# Redesigning a minibinder for a CdiA-CT ribonuclease domain

The target was a CdiA-CT RNase A domain-containing protein from Gammaproteobacteria.

Target sequence: MIDRHVGKTEAELVDRVSAGNTKIASTFTDRATAQAVTSKAIDSNRSKIRDYLSGSQKGYLELDYKSPDAIGISVIRGSASAVPATNVRIIIARDFSMPEGYKIITGYPMP

Starting binder sequence: DFRERYEREFEDLISFLAESDGPEDAYEEAVEDFKSRVGGEPSRLRTILARLETEARRGSSERRASLRELREEFRALL

Predicted complex (target, then binder):
Amino acid sequence: MIDRHVGKTEAELVDRVSAGNTKIASTFTDRATAQAVTSKAIDSNRSKIRDYLSGSQKGYLELDYKSPDAIGISVIRGSASAVPATNVRIIIARDFSMPEGYKIITGYPMP
Amino acid sequence: DFRERYEREFEDLISFLAESDGPEDAYEEAVEDFKSRVGGEPSRLRTILARLETEARRGSSERRASLRELREEFRALL
């Protein structure tokens, strides 16, 4: 889940974008940061989540949150160096076995 | 119960894989999550899940064509 986006090195991210599968690769600084910002993203988007769970739209819900401080780094394909990431995207899916009615699929920082 | 639950969750997954332009890891995590929730799967479902893993690594245009086929195959599975 979020582990794939926590504590990665710049070199690991460069390798990922160089392999050609993605235009950008990101990592949170550490697990505590990932957990805190994920909680804030959920809290900031409660009405979106409620509408998603009660609605009929297909797919997953993408939640965006902007942190006042950098929460990780991103490497963009073709760039020589990492840039700070201050945005986060959280992906959730309906899961009616969960008390909340949804499950967090993944989350990753963005510039 | 089974059909209603997994049909909806499969359609949500397919829509995410077909329309998102996020990092590859997000797609792989979505497929892994779906597999873990399905549990006790019939052989035909196992084949569909293996193809989803492959599609999670492809470019979005290539995924869309393959995902349309997988959607029909899943709907035939009962």
């Amino acid at each position: 889940m979020i582990d794939r986006h926590v504590g990665k090195t710049e070199a690991e991210l460069v390798d990922r974008v160089s392999a050609g599968n993605t235009k950008i690769a990101s990592t949170f600084t550490d697990r505590a940061t990932a957990q805190a910002v994920t909680s804030k993203a959920i809290d900031s988007n409660r009405s979106k989540i409620r509408d998603y769970l009660s609605g009929s739209q297909k797919g997953y819900l993408e939640l965006d949150y902007k942190s006042p401080d950098a929460i990780g780094i991103s490497v963009i394909r073709g760039s020589a160096s990492a840039v700070p990431a201050t945005n986060v995207r959280i992906i959730i899916a309906r899961d009616f076995s969960m008390p909340e009615g949804y499950k967090i699929i993944t989350g990753y920082p963005m510039p | 119960d089974f059909r209603e639950r997994y049909e909806r969750e499969f359609e949500d997954l397919i829509s995410f894989l077909a329309e998102s332009d996020g990092p590859e890891d997000a797609y792989e995590e979505a497929v892994e999550d779906f597999k873990s929730r399905v549990g006790g799967e019939p052989s035909r479902l196992r084949t569909i899940l293996a193809r989803l893993e492959t599609e999670a690594r492809r470019g979005s245009s290539e995924r869309r064509a393959s995902l349309r086929e997988l959607r029909e195959e899943f709907r035939a599975l009962l």

All structures, and all judgments of whether binding rose, fell or held, were computed rather than measured.

## Charged side chains on the first two helices

The first replacement, Arg8Ala, removed a positive charge on the binder's first helix that sat near the target's Arg94, itself positive. Owing to this change, the complex was predicted to weaken. No reliable binding arrangement emerged, and the starting binder remained the working design. Removing a like charge was apparently not enough, perhaps because alanine leaves so little side chain to pack with.

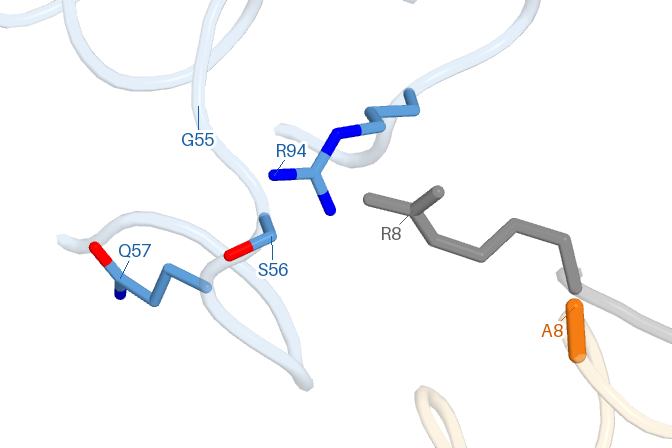
Arg8Ala near the target's Gly55, Ser56, Gln57 and Arg94, with the old side chain gray, the new one orange and target residues blue. Dashes in these pictures mark polar contacts in a single prediction; the text counts only contacts that most of the models share.

Glu29Ala shortened a second-helix residue that touched the target's Met1, formed a salt bridge with its Arg4 and hydrogen-bonded to its Thr106. Predicted binding moved in neither direction, and Glu29 stayed. Alanine kept only a contact with Thr106. The binder's Asp25, Glu28 and Glu32 also paired with Arg4, which may have made one acid dispensable.

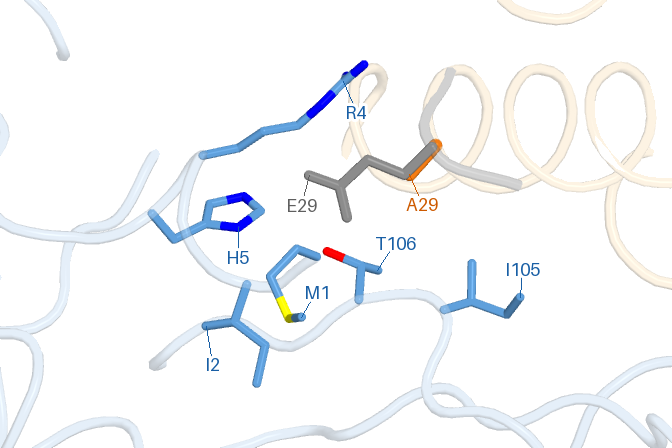
Glu29Ala beside the target's Met1, Arg4, His5 and Thr106.

## The second helix and the loop leading into it

Gly22Gln + Asp33Phe changed a loop glycine that grazed the target's Tyr108 and a second-helix aspartate that lay against its Ile105 and paired with its Lys103. Compared with the working design, this variant showed a gain in predicted affinity, and it took over that role. Gln22 hydrogen-bonded to the target's Glu62 and Tyr108 and rested on Ile91, while Phe33 covered Ala93, Lys103 and Ile105. The binder's Arg37 also gained a salt bridge to the target's Asp95, although those from Asp12 and Glu29 dropped out. An amide suited to polar partners and a ring suited to nonpolar ones could each have helped.

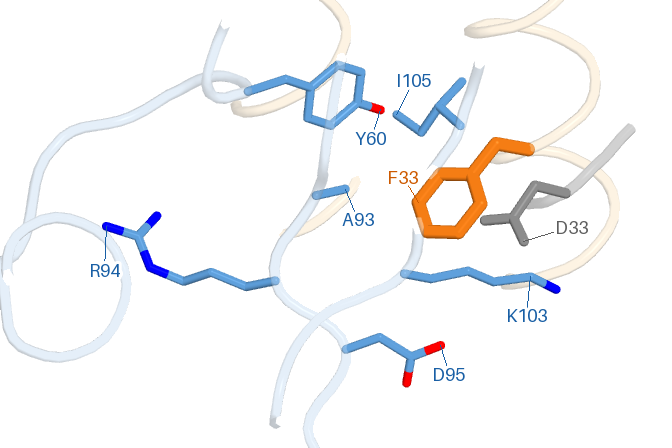
Asp33Phe among the target's Tyr60, Ala93, Lys103 and Ile105.

Tyr27Lys replaced a second-helix aromatic residue that had no lasting contact with the target. There was reason to expect weaker binding, so Tyr27 was kept. Lysine made no lasting contact either, and the interface even gained polar interactions elsewhere. The contacts did not explain the loss, though tyrosine may support the binder's own fold.

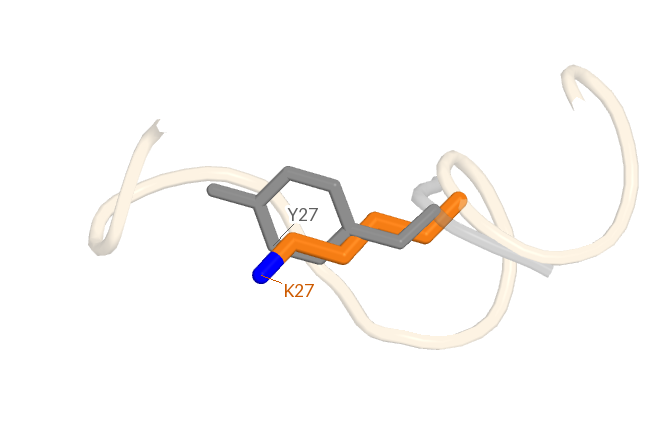
Tyr27Lys, with no target residue close enough to be drawn.

Glu29Ala was then tried with Gln22 and Phe33 present. Here the glutamate touched the target's Met1 and Arg4 and hydrogen-bonded to its His5 and Thr106. Introduced into the working design, the replacement produced no net change in predicted binding and was not adopted. Alanine only brushed the target's Ile105, and the binder shifted. Its Gln22 lost its hydrogen bonds while its Arg5 and Glu9 reached the target's Phe96, a trade that may have evened out.

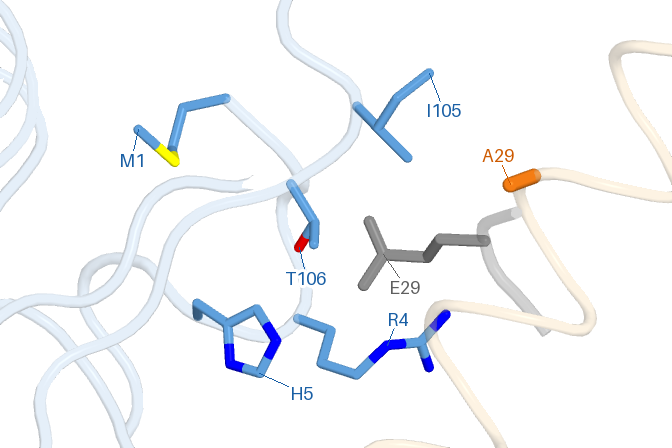
Glu29Ala near the target's Met1, Arg4, His5, Ile105 and Thr106.

Ala30Glu + Phe33Ile altered neighboring turns of the second helix. Ala30 lightly touched the target's Tyr60 and Ile105, and Phe33 lay over its Ala93, Lys103 and Ile105. Set against the working design, the variant was far inferior in predicted binding and was dropped. It could not be placed on the target with confidence. Forcing a larger, charged group into alanine's nonpolar niche was a plausible cause, but the branched isoleucine may also have fitted poorly.

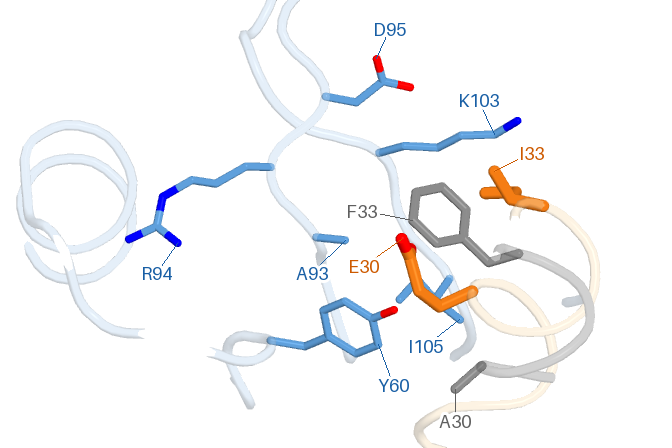
Ala30Glu + Phe33Ile laid onto the earlier design's pose, near the target's Tyr60, Ala93, Lys103 and Ile105.

Gln22Asp put a shorter, acidic side chain where glutamine had reached the target's Glu62, Tyr108 and Ile91. With this replacement the modelled complex weakened, and Gln22 stayed. The binder moved, and Asp22 instead engaged the target's His5 and Arg16. The binder's Phe16 came off Ile91 and its Pro23 came off Tyr108. Aspartate was probably a poor neighbor for the negative Glu62, and its new salt bridge did not appear to repay the lost packing.

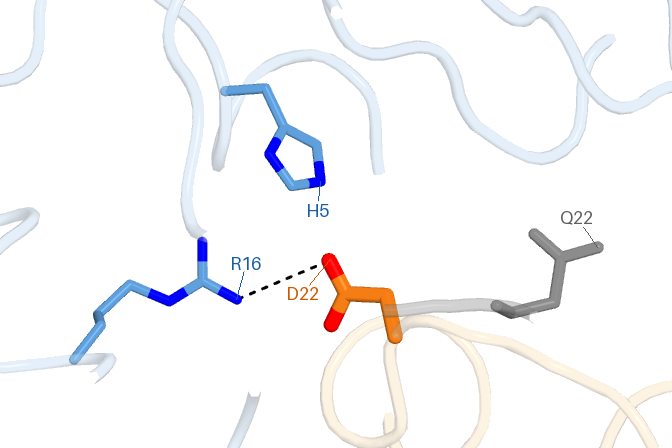
Gln22Asp near the target's His5 and Arg16, with the old binder laid onto the new pose.

Glu24Asp + Phe33Asp shortened a glutamate that touched the target's Asn21 and Thr22, and removed the ring from its Ala93, Lys103 and Ile105. The net effect on predicted binding was about nil, and the working design stood. Asp24 just reached Asn21, while Asp33 restored the salt bridge to Lys103. Position 33 thus seemed able to use either a ring or a charge pair. That hinted that Gln22 had mattered more in the earlier gain, though neither replacement was tested alone.

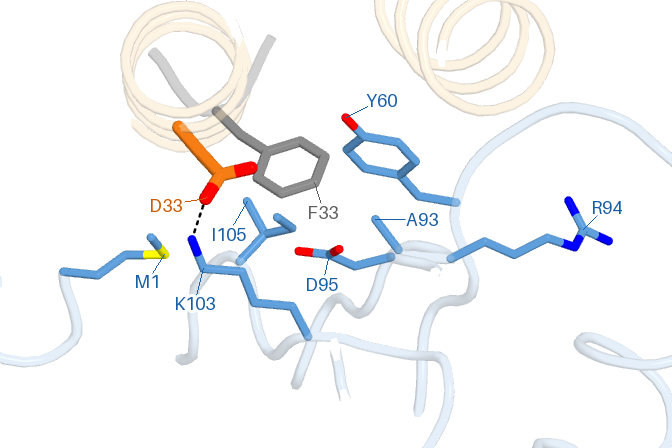
Phe33Asp beside the target's Tyr60, Ala93, Lys103 and Ile105.

Pro23Ser replaced the loop proline that rested on the target's Tyr108. Relative to the working design, the variant showed a loss of predicted affinity and was set aside. Serine hardly reached the tyrosine, and the binder's Gln22 lost its hydrogen bond to it. Proline packs well against aromatic rings and stiffens the backbone, so it probably both supplied a contact and held its neighbor in place.

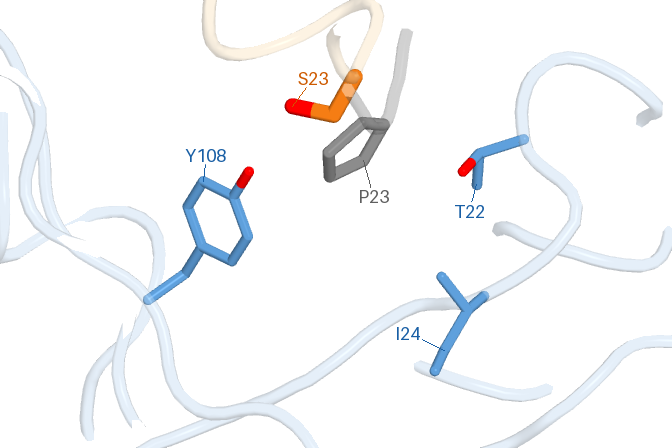
Pro23Ser near the target's Thr22, Ile24 and Tyr108.

Gln22Trp + Glu29Arg put a bulky ring where the binder met the target's Glu62, Tyr108 and Ile91, and reversed a charge beside its Met1, Arg4, His5 and Thr106. Binding was expected to be much weaker, and neither replacement was kept. The model found no convincing placement. Tryptophan could not have reproduced glutamine's hydrogen bonding, and arginine would have faced the positive Arg4, so either might have been responsible.

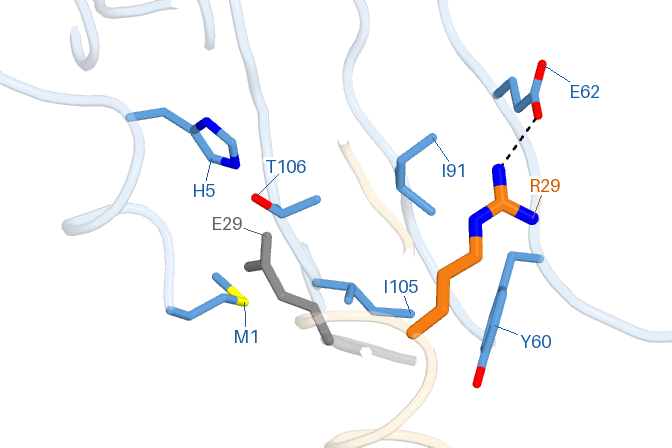
Glu29Arg with the target's Met1, His5, Tyr60, Ile105 and Thr106.

## The first helix and the acids of the second

Asp1Ser + Glu9Met removed acids from the binder's N-terminus and first helix, neither of them in steady contact with the target. Together they produced a gain in predicted binding, and the variant became the working design. Ser1 stayed clear of the interface, but Met9 settled against the target's Phe96. The binder's Asp12 also regained its salt bridge to the target's Arg94, and its Asp25 hydrogen-bonded to the target's His5. A flexible, nonpolar methionine on an aromatic ring was the likelier explanation, although the replacements were never separated.

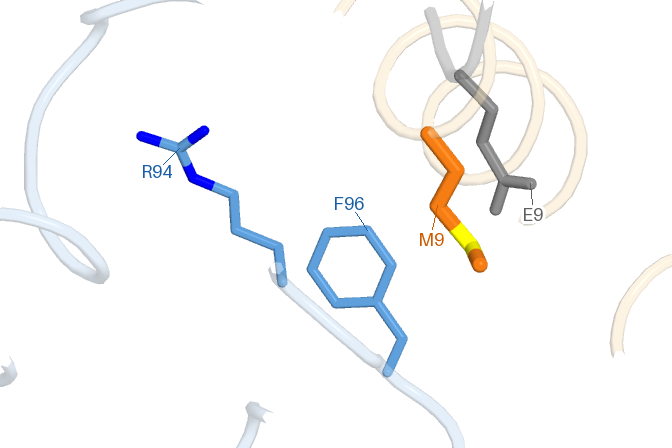
Glu9Met beside the target's Arg94 and Phe96.

Glu11Met applied the same chemistry to a first-helix glutamate that only grazed the target's Lys58. This variant proved far inferior to the working design in predicted binding, and Glu11 stayed. No dependable model of the complex resulted. So faint a contact hardly explained so large a loss, but an acid may suit the positive Lys58 and Arg94 side of the site even at a distance.

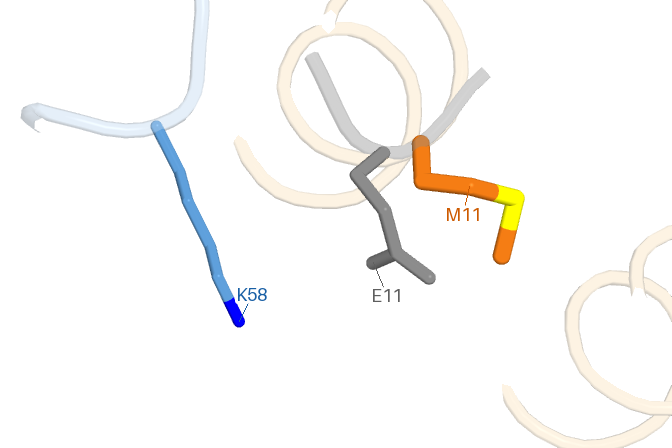
Glu11Met laid onto the earlier design's pose, near the target's Lys58.

Asp25Asn neutralized a second-helix residue that hydrogen-bonded to the target's His5 and formed a salt bridge with its Arg16. The modelled complex held together about as well as before, and the aspartate was retained. Asn25 bonded to His5 through a backbone hydrogen bond and leaned on the target's Tyr108. The binder's Gln22 lost its contacts, but its Phe16 and Ser20 picked up the target's Glu62. This region seemed to allow more than one comparable arrangement.

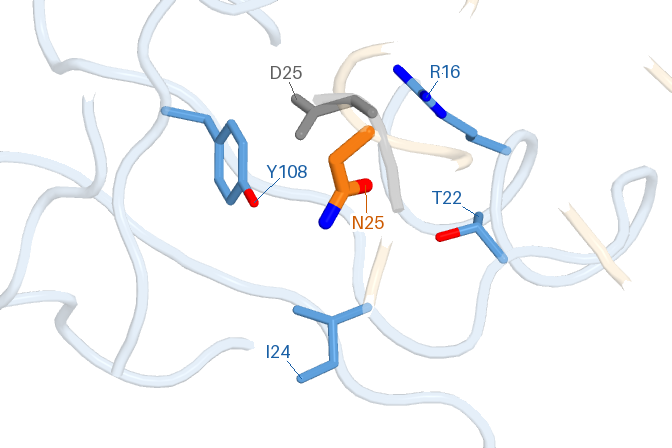
Asp25Asn near the target's Arg16, Thr22, Ile24 and Tyr108, with the old binder laid onto the new pose.

Ser15Ala + Glu28Phe changed a first-helix serine lying against the target's Lys58 and a second-helix glutamate paired with its Arg4. Predicted binding went sharply downward, and the pair was discarded. No trustworthy pose was obtained. Trading a charge pair for a large nonpolar ring looked the more disruptive change, but the serine hydroxyl may have mattered too.

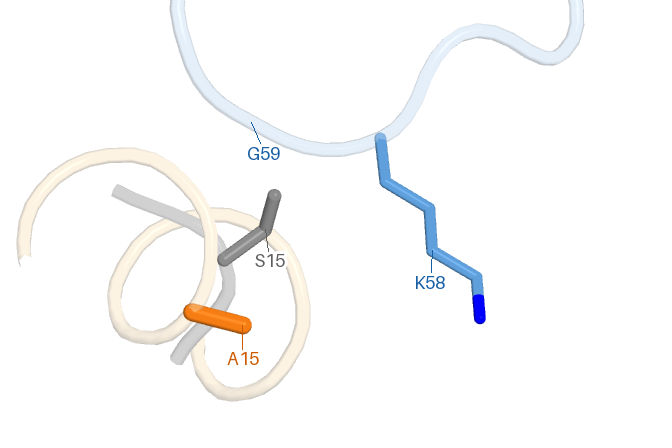
Ser15Ala laid onto the earlier design's pose, near the target's Lys58 and Gly59.

Arg8Ile returned to the first-helix arginine, which now touched the target's like-charged Arg94. Compared with the working design, the variant showed higher predicted affinity, and it was carried forward. Ile8 joined Met9 on the target's Phe96. Farther off, the binder's Glu29 lost its hydrogen bond to Thr106 and recovered its salt bridge with Arg4. Alanine had also removed the charge, so isoleucine's advantage probably lay in having enough nonpolar bulk to reach the ring, although Ala8 had been tried in a different background.

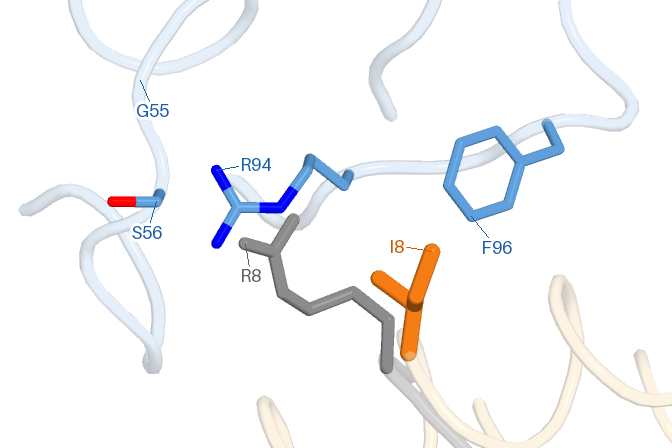
Arg8Ile among the target's Gly55, Ser56, Arg94 and Phe96.

## Around the target's Tyr108 and Thr106

Pro23Phe + Ala26Ser changed the proline on the target's Tyr108 and a second-helix alanine that lightly touched its Ile91 and Thr106. There was reason to expect much weaker binding, and the working design was unchanged. Phe23 found no steady partner, Ser26 made only glancing contacts, and the binder's Gln22 lost its hold on the target's Glu62, Ile91 and Tyr108. The loop had plausibly lost its shape, though either replacement could have contributed.

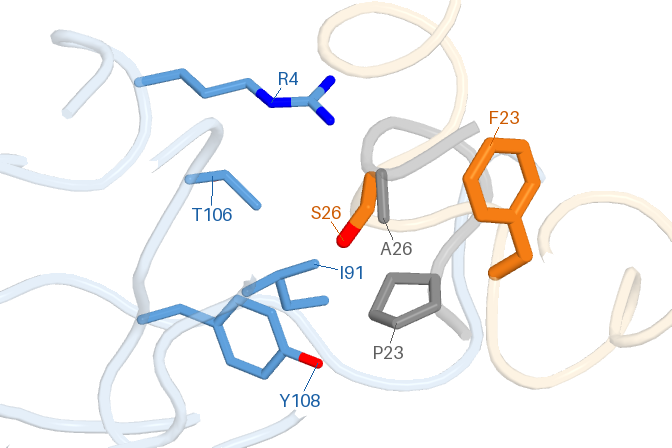
Pro23Phe + Ala26Ser near the target's Arg4, Ile91, Thr106 and Tyr108.

Pro23Phe + Glu29Ala combined that same proline replacement with removal of the glutamate that engaged the target's Met1 backbone, Arg4 and Thr106. The pair produced a large loss in predicted binding and was not kept. The binder took up a different pose in which neither new residue held a contact. Since Glu29Ala alone had been neutral in earlier backgrounds, suspicion fell mainly on Pro23Phe. A larger ring seemed no substitute for proline's constrained backbone.

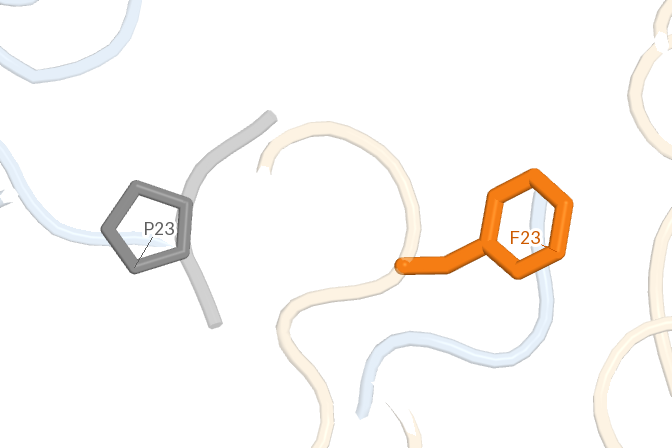
Pro23Phe with the old binder laid onto the new pose and no target residue close enough to be drawn.

Ala26Ser + Ser66Thr added a hydroxyl beside the target's Ile91 and Thr106, and changed a fourth-helix serine that had no steady target contact. Against the working design, predicted binding was inferior, so both original residues stayed. Ser26 again only skimmed the target, and Thr66 remained out of contact. The contacts offered no clear explanation, though a hydroxyl without a partner may be costly next to nonpolar Ile91.

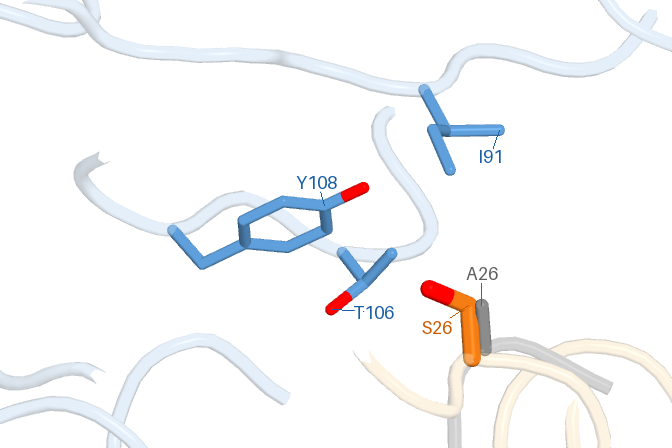
Ala26Ser near the target's Ile91, Thr106 and Tyr108.

## The complete interface

The best design overall carried Asp1Ser + Arg8Ile + Glu9Met + Gly22Gln + Asp33Phe. It was predicted to bind far better than the starting binder, with a confidently modelled interface.

Final binder sequence: SFRERYEIMFEDLISFLAESDQPEDAYEEAVEFFKSRVGGEPSRLRTILARLETEARRGSSERRASLRELREEFRALL

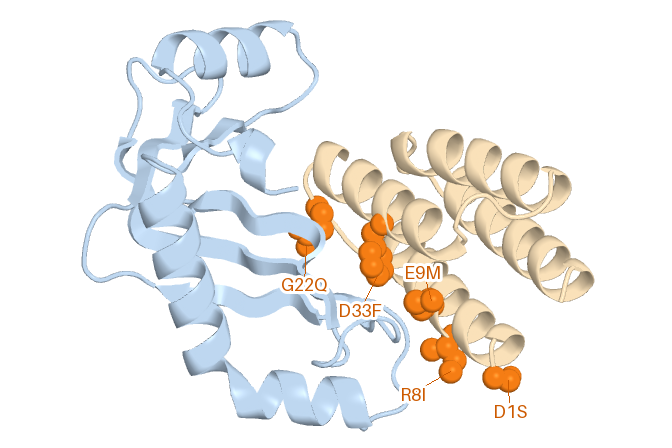
The whole final complex, with the target pale blue, the binder pale orange and the side chains that differ from the start as orange spheres.

## What this target wants from a binder

On the first helix, the predictions favored sizeable nonpolar side chains at positions 8 and 9, which joined the binder's Arg5 around the target's Phe96. Further along, the binder's Asp12 paired with the target's Arg94 and bonded to the Gly59 backbone, Ser15 met Lys58, and Phe16 covered Tyr60 and Ile91. Asp12 and Phe16 were never varied, so their importance rested on the models' contacts alone.

In the loop, the predictions favored a neutral amide at 22, within reach of the target's Glu62 and Tyr108, and a proline at 23 against that tyrosine. On the second helix, they favored alanines at 26 and 30, facing the target's Ile91 and Tyr60, and an acid at 28 for its Arg4, though all of this came from paired replacements. Position 33 accepted phenylalanine or aspartate beside the target's Lys103 and Ile105, and the binder's Arg37 paired with the target's Asp95. Asn25 and Ala29 were each tolerated.

The predictions argued against replacing Pro23, putting an acid at 22 or shrinking position 8 to alanine. Variants with a bulky ring at 22 or 28, an acid at 30 or arginine at 29 were also disfavored, although none of these was tested alone. Residues with little or no target contact were not necessarily free to change: both Tyr27Lys and Glu11Met lowered predicted binding. Added nonpolar bulk was favored where it found a matching surface, as at the target's Phe96.